The starting design is a 66-residue minibinder, with two strands followed by a loop and a long helix, set against a bacterial dihydropteroate synthase. Each strand pairs with the target through backbone hydrogen bonds, while the helix leans on hydrophobic side chains and then runs past acidic ones. Every structure and binding effect described here comes from prediction, not measurement.

Target sequence: MNRVNAMIDEGADIIDVGGVSTRPGHEMVSLEEEMNRVLPVVEAIVGFDVKISVDTFRSEVAEACLKLGVDIINDQWAGLYDHHMFQIVAKYDAEIVLMHNGNGNRDDPVVEEMLTSLLAQAHQAKIAGIPSNKIWLDPGIGFAKTRNEEAEVMARLDELVATDYPVLLATSRKRFTKEMMGYD

Starting binder sequence: SSWREAVEIHPDDGRIIIRPFKVLSIPVDDVEDISPEEINEIVREFKREIREERRRERRRRRRRRR

Here is the predicted structure of the unmutated complex.
Amino acid sequence: MNRVNAMIDEGADIIDVGGVSTRPGHEMVSLEEEMNRVLPVVEAIVGFDVKISVDTFRSEVAEACLKLGVDIINDQWAGLYDHHMFQIVAKYDAEIVLMHNGNGNRDDPVVEEMLTSLLAQAHQAKIAGIPSNKIWLDPGIGFAKTRNEEAEVMARLDELVATDYPVLLATSRKRFTKEMMGYD
Amino acid sequence: SSWREAVEIHPDDGRIIIRPFKVLSIPVDDVEDISPEEINEIVREFKREIREERRRERRRRRRRRR
Repeated sequence: MNRVNAMIDEGADIIDVGGVSTRPGHEMVSLEEEMNRVLPVVEAIVGFDVKISVDTFRSEVAEACLKLGVDIINDQWAGLYDHHMFQIVAKYDAEIVLMHNGNGNRDDPVVEEMLTSLLAQAHQAKIAGIPSNKIWLDPGIGFAKTRNEEAEVMARLDELVATDYPVLLATSRKRFTKEMMGYD
Repeated sequence: SSWREAVEIHPDDGRIIIRPFKVLSIPVDDVEDISPEEINEIVREFKREIREERRRERRRRRRRRR
């Protein structure tokens, strides 16, 4: 990864809506409650000329949002929670982000477990009809990982990039280029 | 800033393409406390800030290459 031949190009900016079920110390909201919170926001913003993603792991929420014109489903459980997610995303020819997550307990080292899990889910998304260039892999920095595990994921990010899926990373360009590419 | 940065990374023919982008996150925990008009203003401000940030980034890149 360091000192590789790289080209920097401007990406498309995104409005991301959702996240109701990730609040610490609370019960997961019902499907009806998630709908009541998400849909009014999506309706308010679909008229803007900007890409919209919705953060949900429920296919019913995803479909309602996709009907309104949402571009991307950001699934923090990578289709593991709702097995109908992939066919819904394929039906609307949308993009999906598969994020590595968990409960913080794992039998294998973090990178090996992440690659195994994300590639298995990406394969299922492809079988459901989602083109590989519309499947993004996200290592889930900040989710179910220790600081040492996050450091290992960042140090071995080249292995995720080597899968040939687009990779999404919640970090700044400056931090990425300094720490991963060796530019100071 | 009302937004966060992210990076998409693509392999491309023996090299990589890095595409930085901006994300405005709208949490839905407090949706009953925020009107549609307030949401629209947040989005408009995001778009204004993004245009200004892109302008600053282009100026910095041009200065480094000269």

The first mutant changes binder isoleucine 17 to valine and arginine 54 to phenylalanine, and is far less likely to bind, by the model. Ile17 packs on target Met7, and Arg54 forms salt bridges with target Glu10 and Asp13, but the mutant has no reliable pose. An uncharged ring seems ill suited to that acidic patch, although the shortening of Ile17 may share the blame.

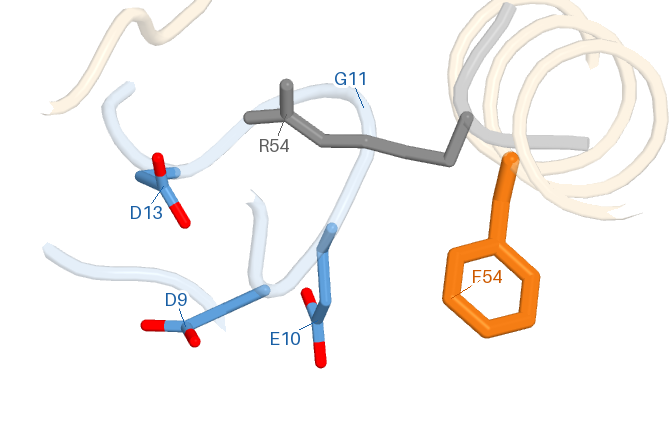
Arginine 54 to phenylalanine near target Asp9, Glu10, Gly11 and Asp13, with the old side chain gray, the new one orange and target residues blue. These views use one predicted model apiece and draw its polar contacts as dashes; the text follows the consensus of the predictions, so the two can differ.

Changing isoleucine 9 to leucine, in the first strand, outperforms the starting design in silico. Leu9 keeps the packing on target Val161 and Phe176 and the backbone hydrogen bond to Val167, and now packs against Val167 as well. Moving the branch one carbon outward probably fits this hydrophobic patch better. The mutant becomes the current lead.

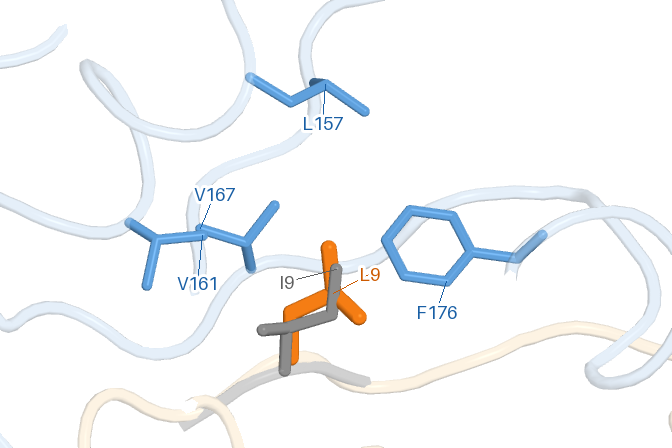
Isoleucine 9 to leucine among target Leu157, Val161, Val167 and Phe176.

Isoleucine 26 to valine, in the second strand, is expected to hurt severely. Ile26 packs on target Ile15 and Val41 while its backbone bonds to Asp16 and Gly18. With valine, the model cannot place the binder with confidence. The side chain is only one carbon shorter, which suggests that this position needs enough reach to meet its hydrophobic neighbors.

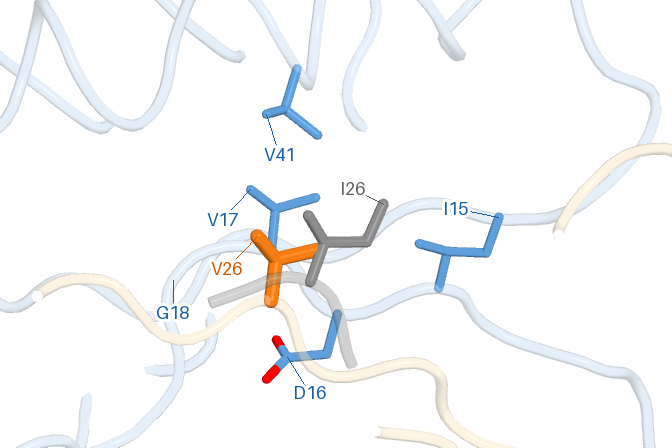
Isoleucine 26 to valine beside target Ile15, Asp16, Gly18 and Val41.

A mutant combining arginine 19 to methionine with aspartate 29 to serine underperforms the current lead by a wide margin in silico. Arg19, in the second strand, forms a salt bridge with target Asp9, and Asp29, in the loop, forms one with target Arg37. Neither replacement is charged, and no dependable pose remains. Either lost pairing, or both, could be responsible.

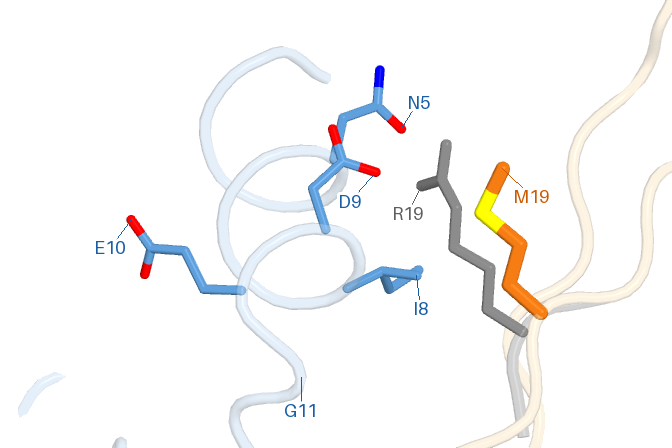
Arginine 19 to methionine near target Asn5, Ile8, Asp9 and Glu10.

With isoleucine 18 to phenylalanine, lysine 22 to valine and serine 25 to arginine, all in the second strand, the binder is much less likely to bind, by the model. In the current lead, Ile18 packs on target Ala6 and Phe176, Lys22 lies against Asp13, and Ser25 only grazes Asp16. The mutant's placement is uncertain, so crowding by the ring and loss of the lysine's charge remain possibilities that cannot be separated from the third change.

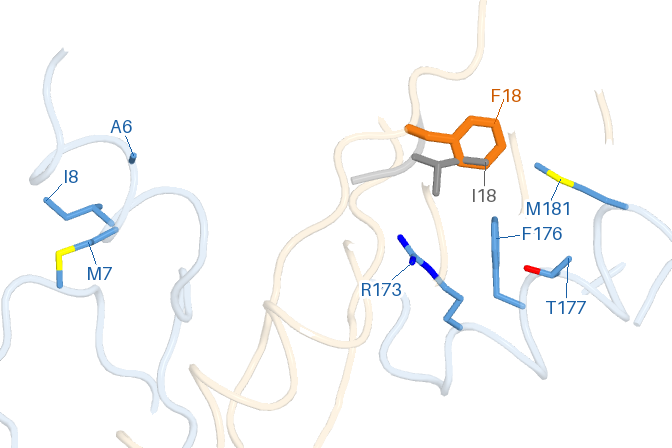
Isoleucine 18 to phenylalanine among target Ala6, Met7, Arg173 and Phe176.

Proline 11 to arginine, in the first strand, is expected to hurt. Pro11 packs on target Val161 and Asp164, whereas Arg11 trades that packing for a salt bridge with Asp164. Elsewhere, binder His10 leaves target Trp136, and binder Asp29 loses its bridge to Arg37. In this setting the new charge pair apparently does not repay those losses.

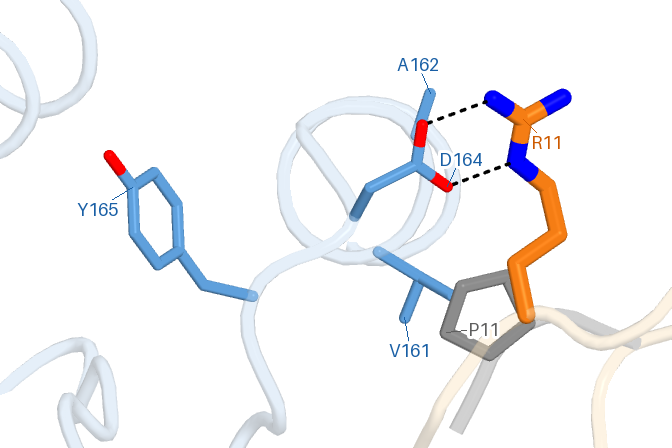
Proline 11 to arginine beside target Val161, Ala162, Asp164 and Tyr165.

When isoleucine 18 changes to asparagine, the mutant underperforms badly in silico. Ile18 packs on target Ala6 and Phe176, with backbone bonds to Met7 and Asp9, and the mutant finds no convincing pose. A polar amide is probably a poor substitute in these hydrophobic surroundings, where it would give up water without finding good partners.

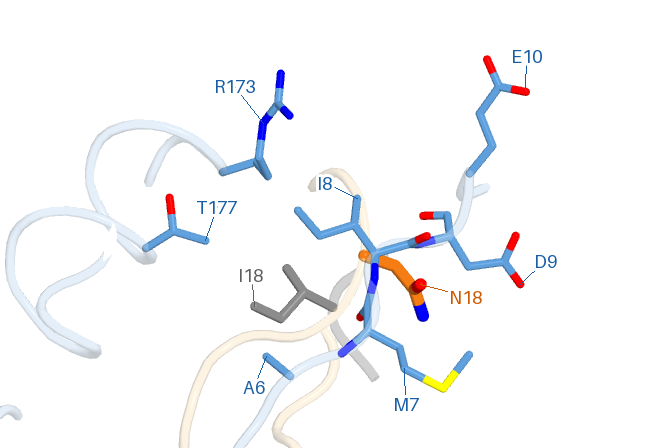
Isoleucine 18 to asparagine, laid onto the earlier design's pose, near target Ala6, Met7, Ile8 and Asp9.

The mutant with lysine 47 to glutamine, in the helix, is more likely to bind, by the model. Lys47 packs on target Val50, while Gln47 merely brushes Phe48 and Asp49. These contacts do not explain the gain, but the change is carried forward.

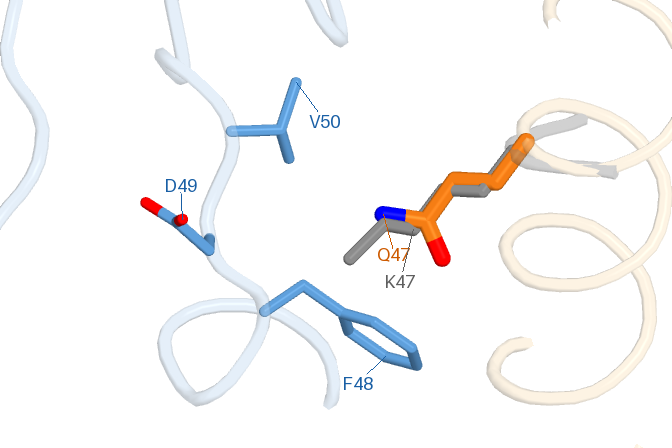
Lysine 47 to glutamine near target Phe48, Asp49 and Val50.

Together, histidine 10 to arginine and asparagine 40 to arginine are expected to help. In the first strand, His10 packs on target Trp136 and Pro166, and Arg10 keeps only Pro166. In the helix, Arg40 retains the asparagine's contact with target Phe48 and adds Ala44, plausibly because its long aliphatic stem can cover more surface. The loop also gains contacts, with binder Val28 on target Val20 and binder Asp29 bridging to target Arg23. Neither change can be credited alone, and both enter the current lead.

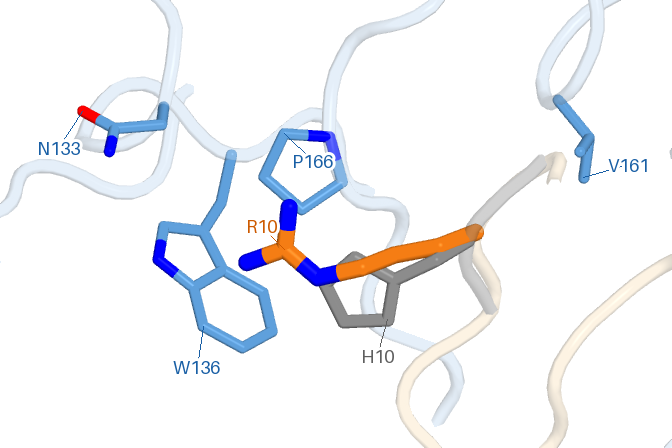
Histidine 10 to arginine near target Asn133, Trp136, Val161 and Pro166.

Lysine 22 to leucine underperforms in silico. Leu22 preserves the backbone bonds to target Asp13 and Ile14 but no longer packs on Asp13. Nearby, binder Pro20 loses its backbone bond to target Gly11, although binder Val28 gains one to Gly18. A flexible, positive side chain may simply be a better neighbor for an aspartate than a branched hydrocarbon.

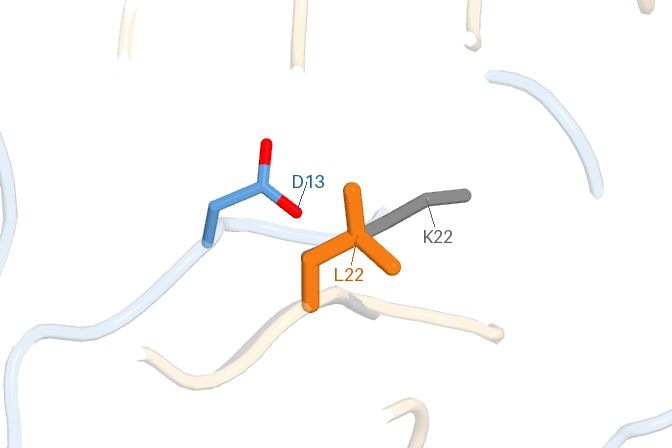
Lysine 22 to leucine beside target Asp13.

Changing glutamate 5 to methionine and valine 7 to alanine makes the design far less likely to bind, by the model. In the current lead, Glu5 rests on target Ser172, and Val7 bonds through its backbone to Leu169 and Thr171 while packing on Leu169 and Arg173. In the mutant the first strand slips by two residues: Met5 takes over the bond to Leu169, and Ala7 takes the bond to Val167 from binder Leu9. Alanine may be too small to hold the register, though the two changes are not tested apart.

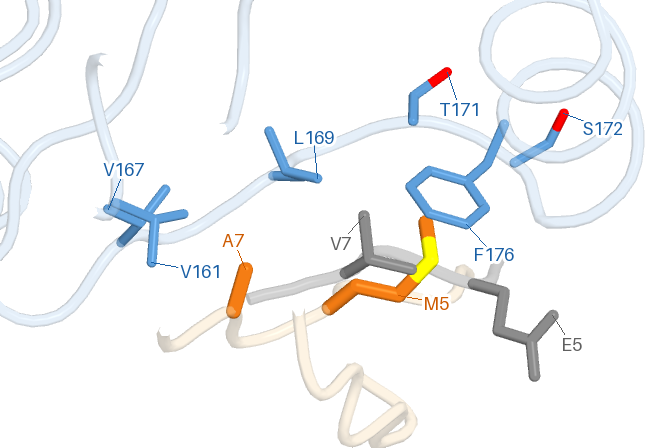
Glutamate 5 to methionine and valine 7 to alanine, with the old binder laid onto the new pose, near target Val167, Leu169, Thr171 and Phe176.

A mutant carrying proline 11 to arginine, leucine 24 to isoleucine and proline 27 to aspartate outperforms the current lead in silico. Arg11 again exchanges packing for a salt bridge with target Asp164. Ile24 keeps the leucine's packing on target Ile15 and its backbone bonds to Ile14 and Asp16, and its beta-branched shape generally suits a strand. Asp27 bridges to target Arg23, where the proline only skimmed Gly18. Because Arg11 alone was unfavorable earlier, the gain may come from its companions or from the altered background. All three changes are kept.

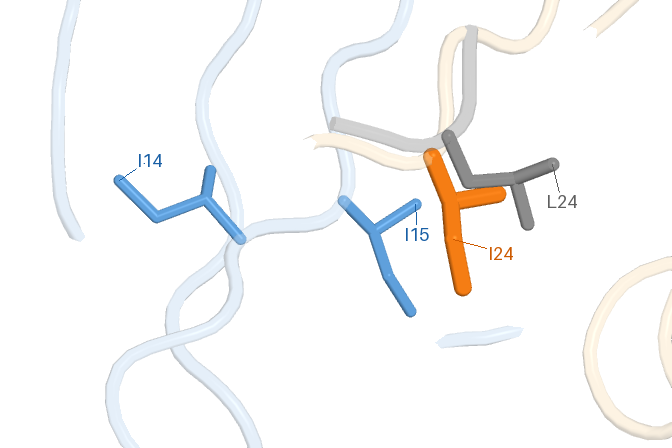
Leucine 24 to isoleucine beside target Ile14 and Ile15.

Isoleucine 24 to lysine, paired with isoleucine 39 to lysine, is expected to hurt greatly. The pose shifts, and Lys24 keeps its backbone bonds but leaves target Ile15 for Met7 and a salt bridge with Glu10. In the helix, Lys39 abandons target Val41 and Ala44 for Pro40, and binder Arg40 also loses Ala44. Placing charges against these hydrophobic surfaces probably costs more than the new bridge returns.

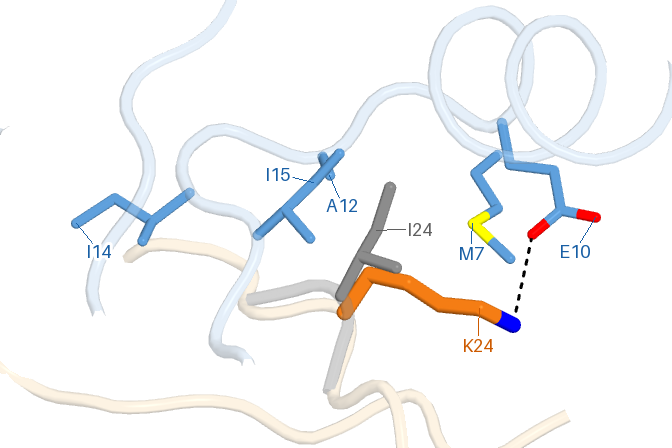
Isoleucine 24 to lysine near target Met7, Glu10, Ile14 and Ile15.

With glutamate 5 to methionine and isoleucine 26 to leucine, the mutant is more likely to bind, by the model. Met5 packs on target Arg173 and Phe176, in place of the glutamate's contact with Ser172, and binder Val7 now reaches Phe176 too. Leu26 matches the isoleucine's packing on target Ile15 and Ile45 and its backbone bonds, consistent with a need for more length than valine offers. The extra hydrophobic cover is a plausible source of the gain, but neither change is isolated. Both join the current lead.

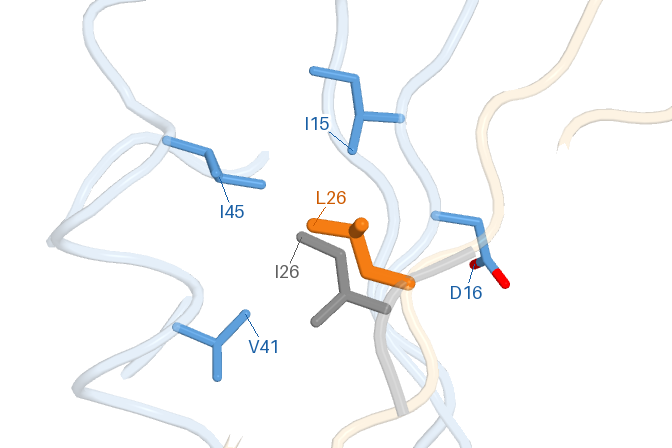
Isoleucine 26 to leucine among target Ile15, Asp16, Val41 and Ile45.

The combination of valine 7 to proline and arginine 60 to histidine underperforms heavily in silico. Val7 bonds to the backbone of target Leu169 and packs on Phe176 and Met180, whereas Arg60, in the helix, scarcely meets Tyr183. Neither replacement holds a stable contact, the pose shifts, and binder Leu9 loses its bond to target Val167. Proline lacks the amide hydrogen used in strand pairing, making it the likelier cause.

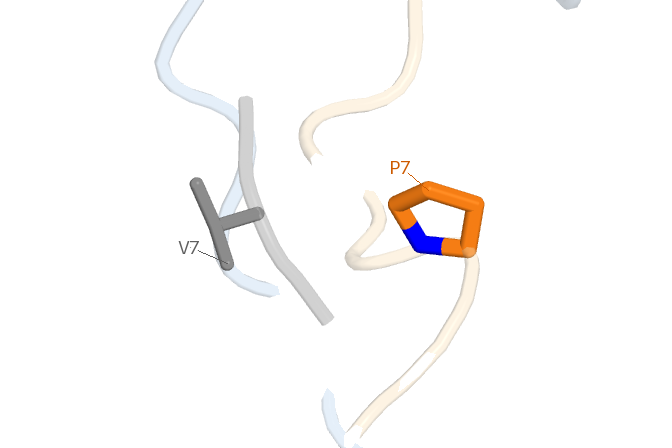
Valine 7 to proline, with the old binder laid onto the new pose and no target residue close enough to draw.

The best design is therefore the current lead, which differs from the start by Met5, Leu9, Arg10, Arg11, Ile24, Leu26, Asp27, Arg40 and Gln47. It far outperforms the starting design in silico, and its interface is predicted with confidence.

Final binder sequence: SSWRMAVELRRDDGRIIIRPFKVISLDVDDVEDISPEEIREIVREFQREIREERRRERRRRRRRRR

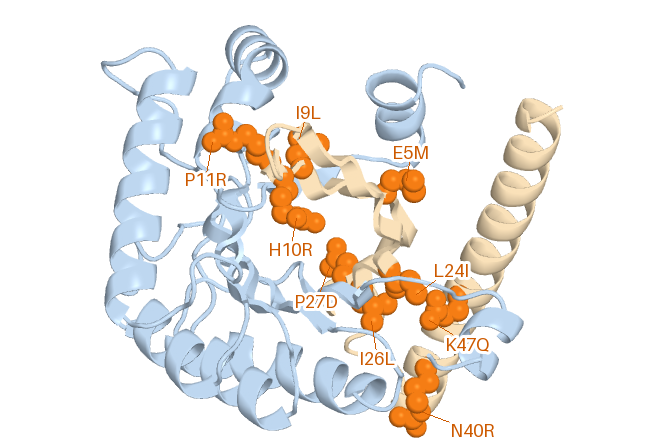
The final complex, with the target pale blue, the binder pale orange and side chains that differ from the start as orange spheres.

Against this target, the predictions favor two well-paired strands with hydrophobic side chains of suitable size. In the first, binder Met5 and Val7 cover target Phe176, and Leu9 fits against Val161 and Val167. In the second, positions 24 and 26 suit leucine or isoleucine against target Ile15. Binder Ile39 and Arg40 seat the helix on target Val41, Ala44 and Phe48. Around this core, the favored designs keep complementary charges, with binder Lys22 and Arg54 near target Asp13 and binder Asp29 against Arg37, although a new salt bridge alone is no guarantee of a predicted gain.

The clearest changes to avoid are valine at binder position 26, leucine at 22 and asparagine at 18, even though Ile18 makes no clear target contact in the final pose. Alanine or proline at 7 and lysine at 24 or 39 also look unfavorable, on evidence from combined changes only.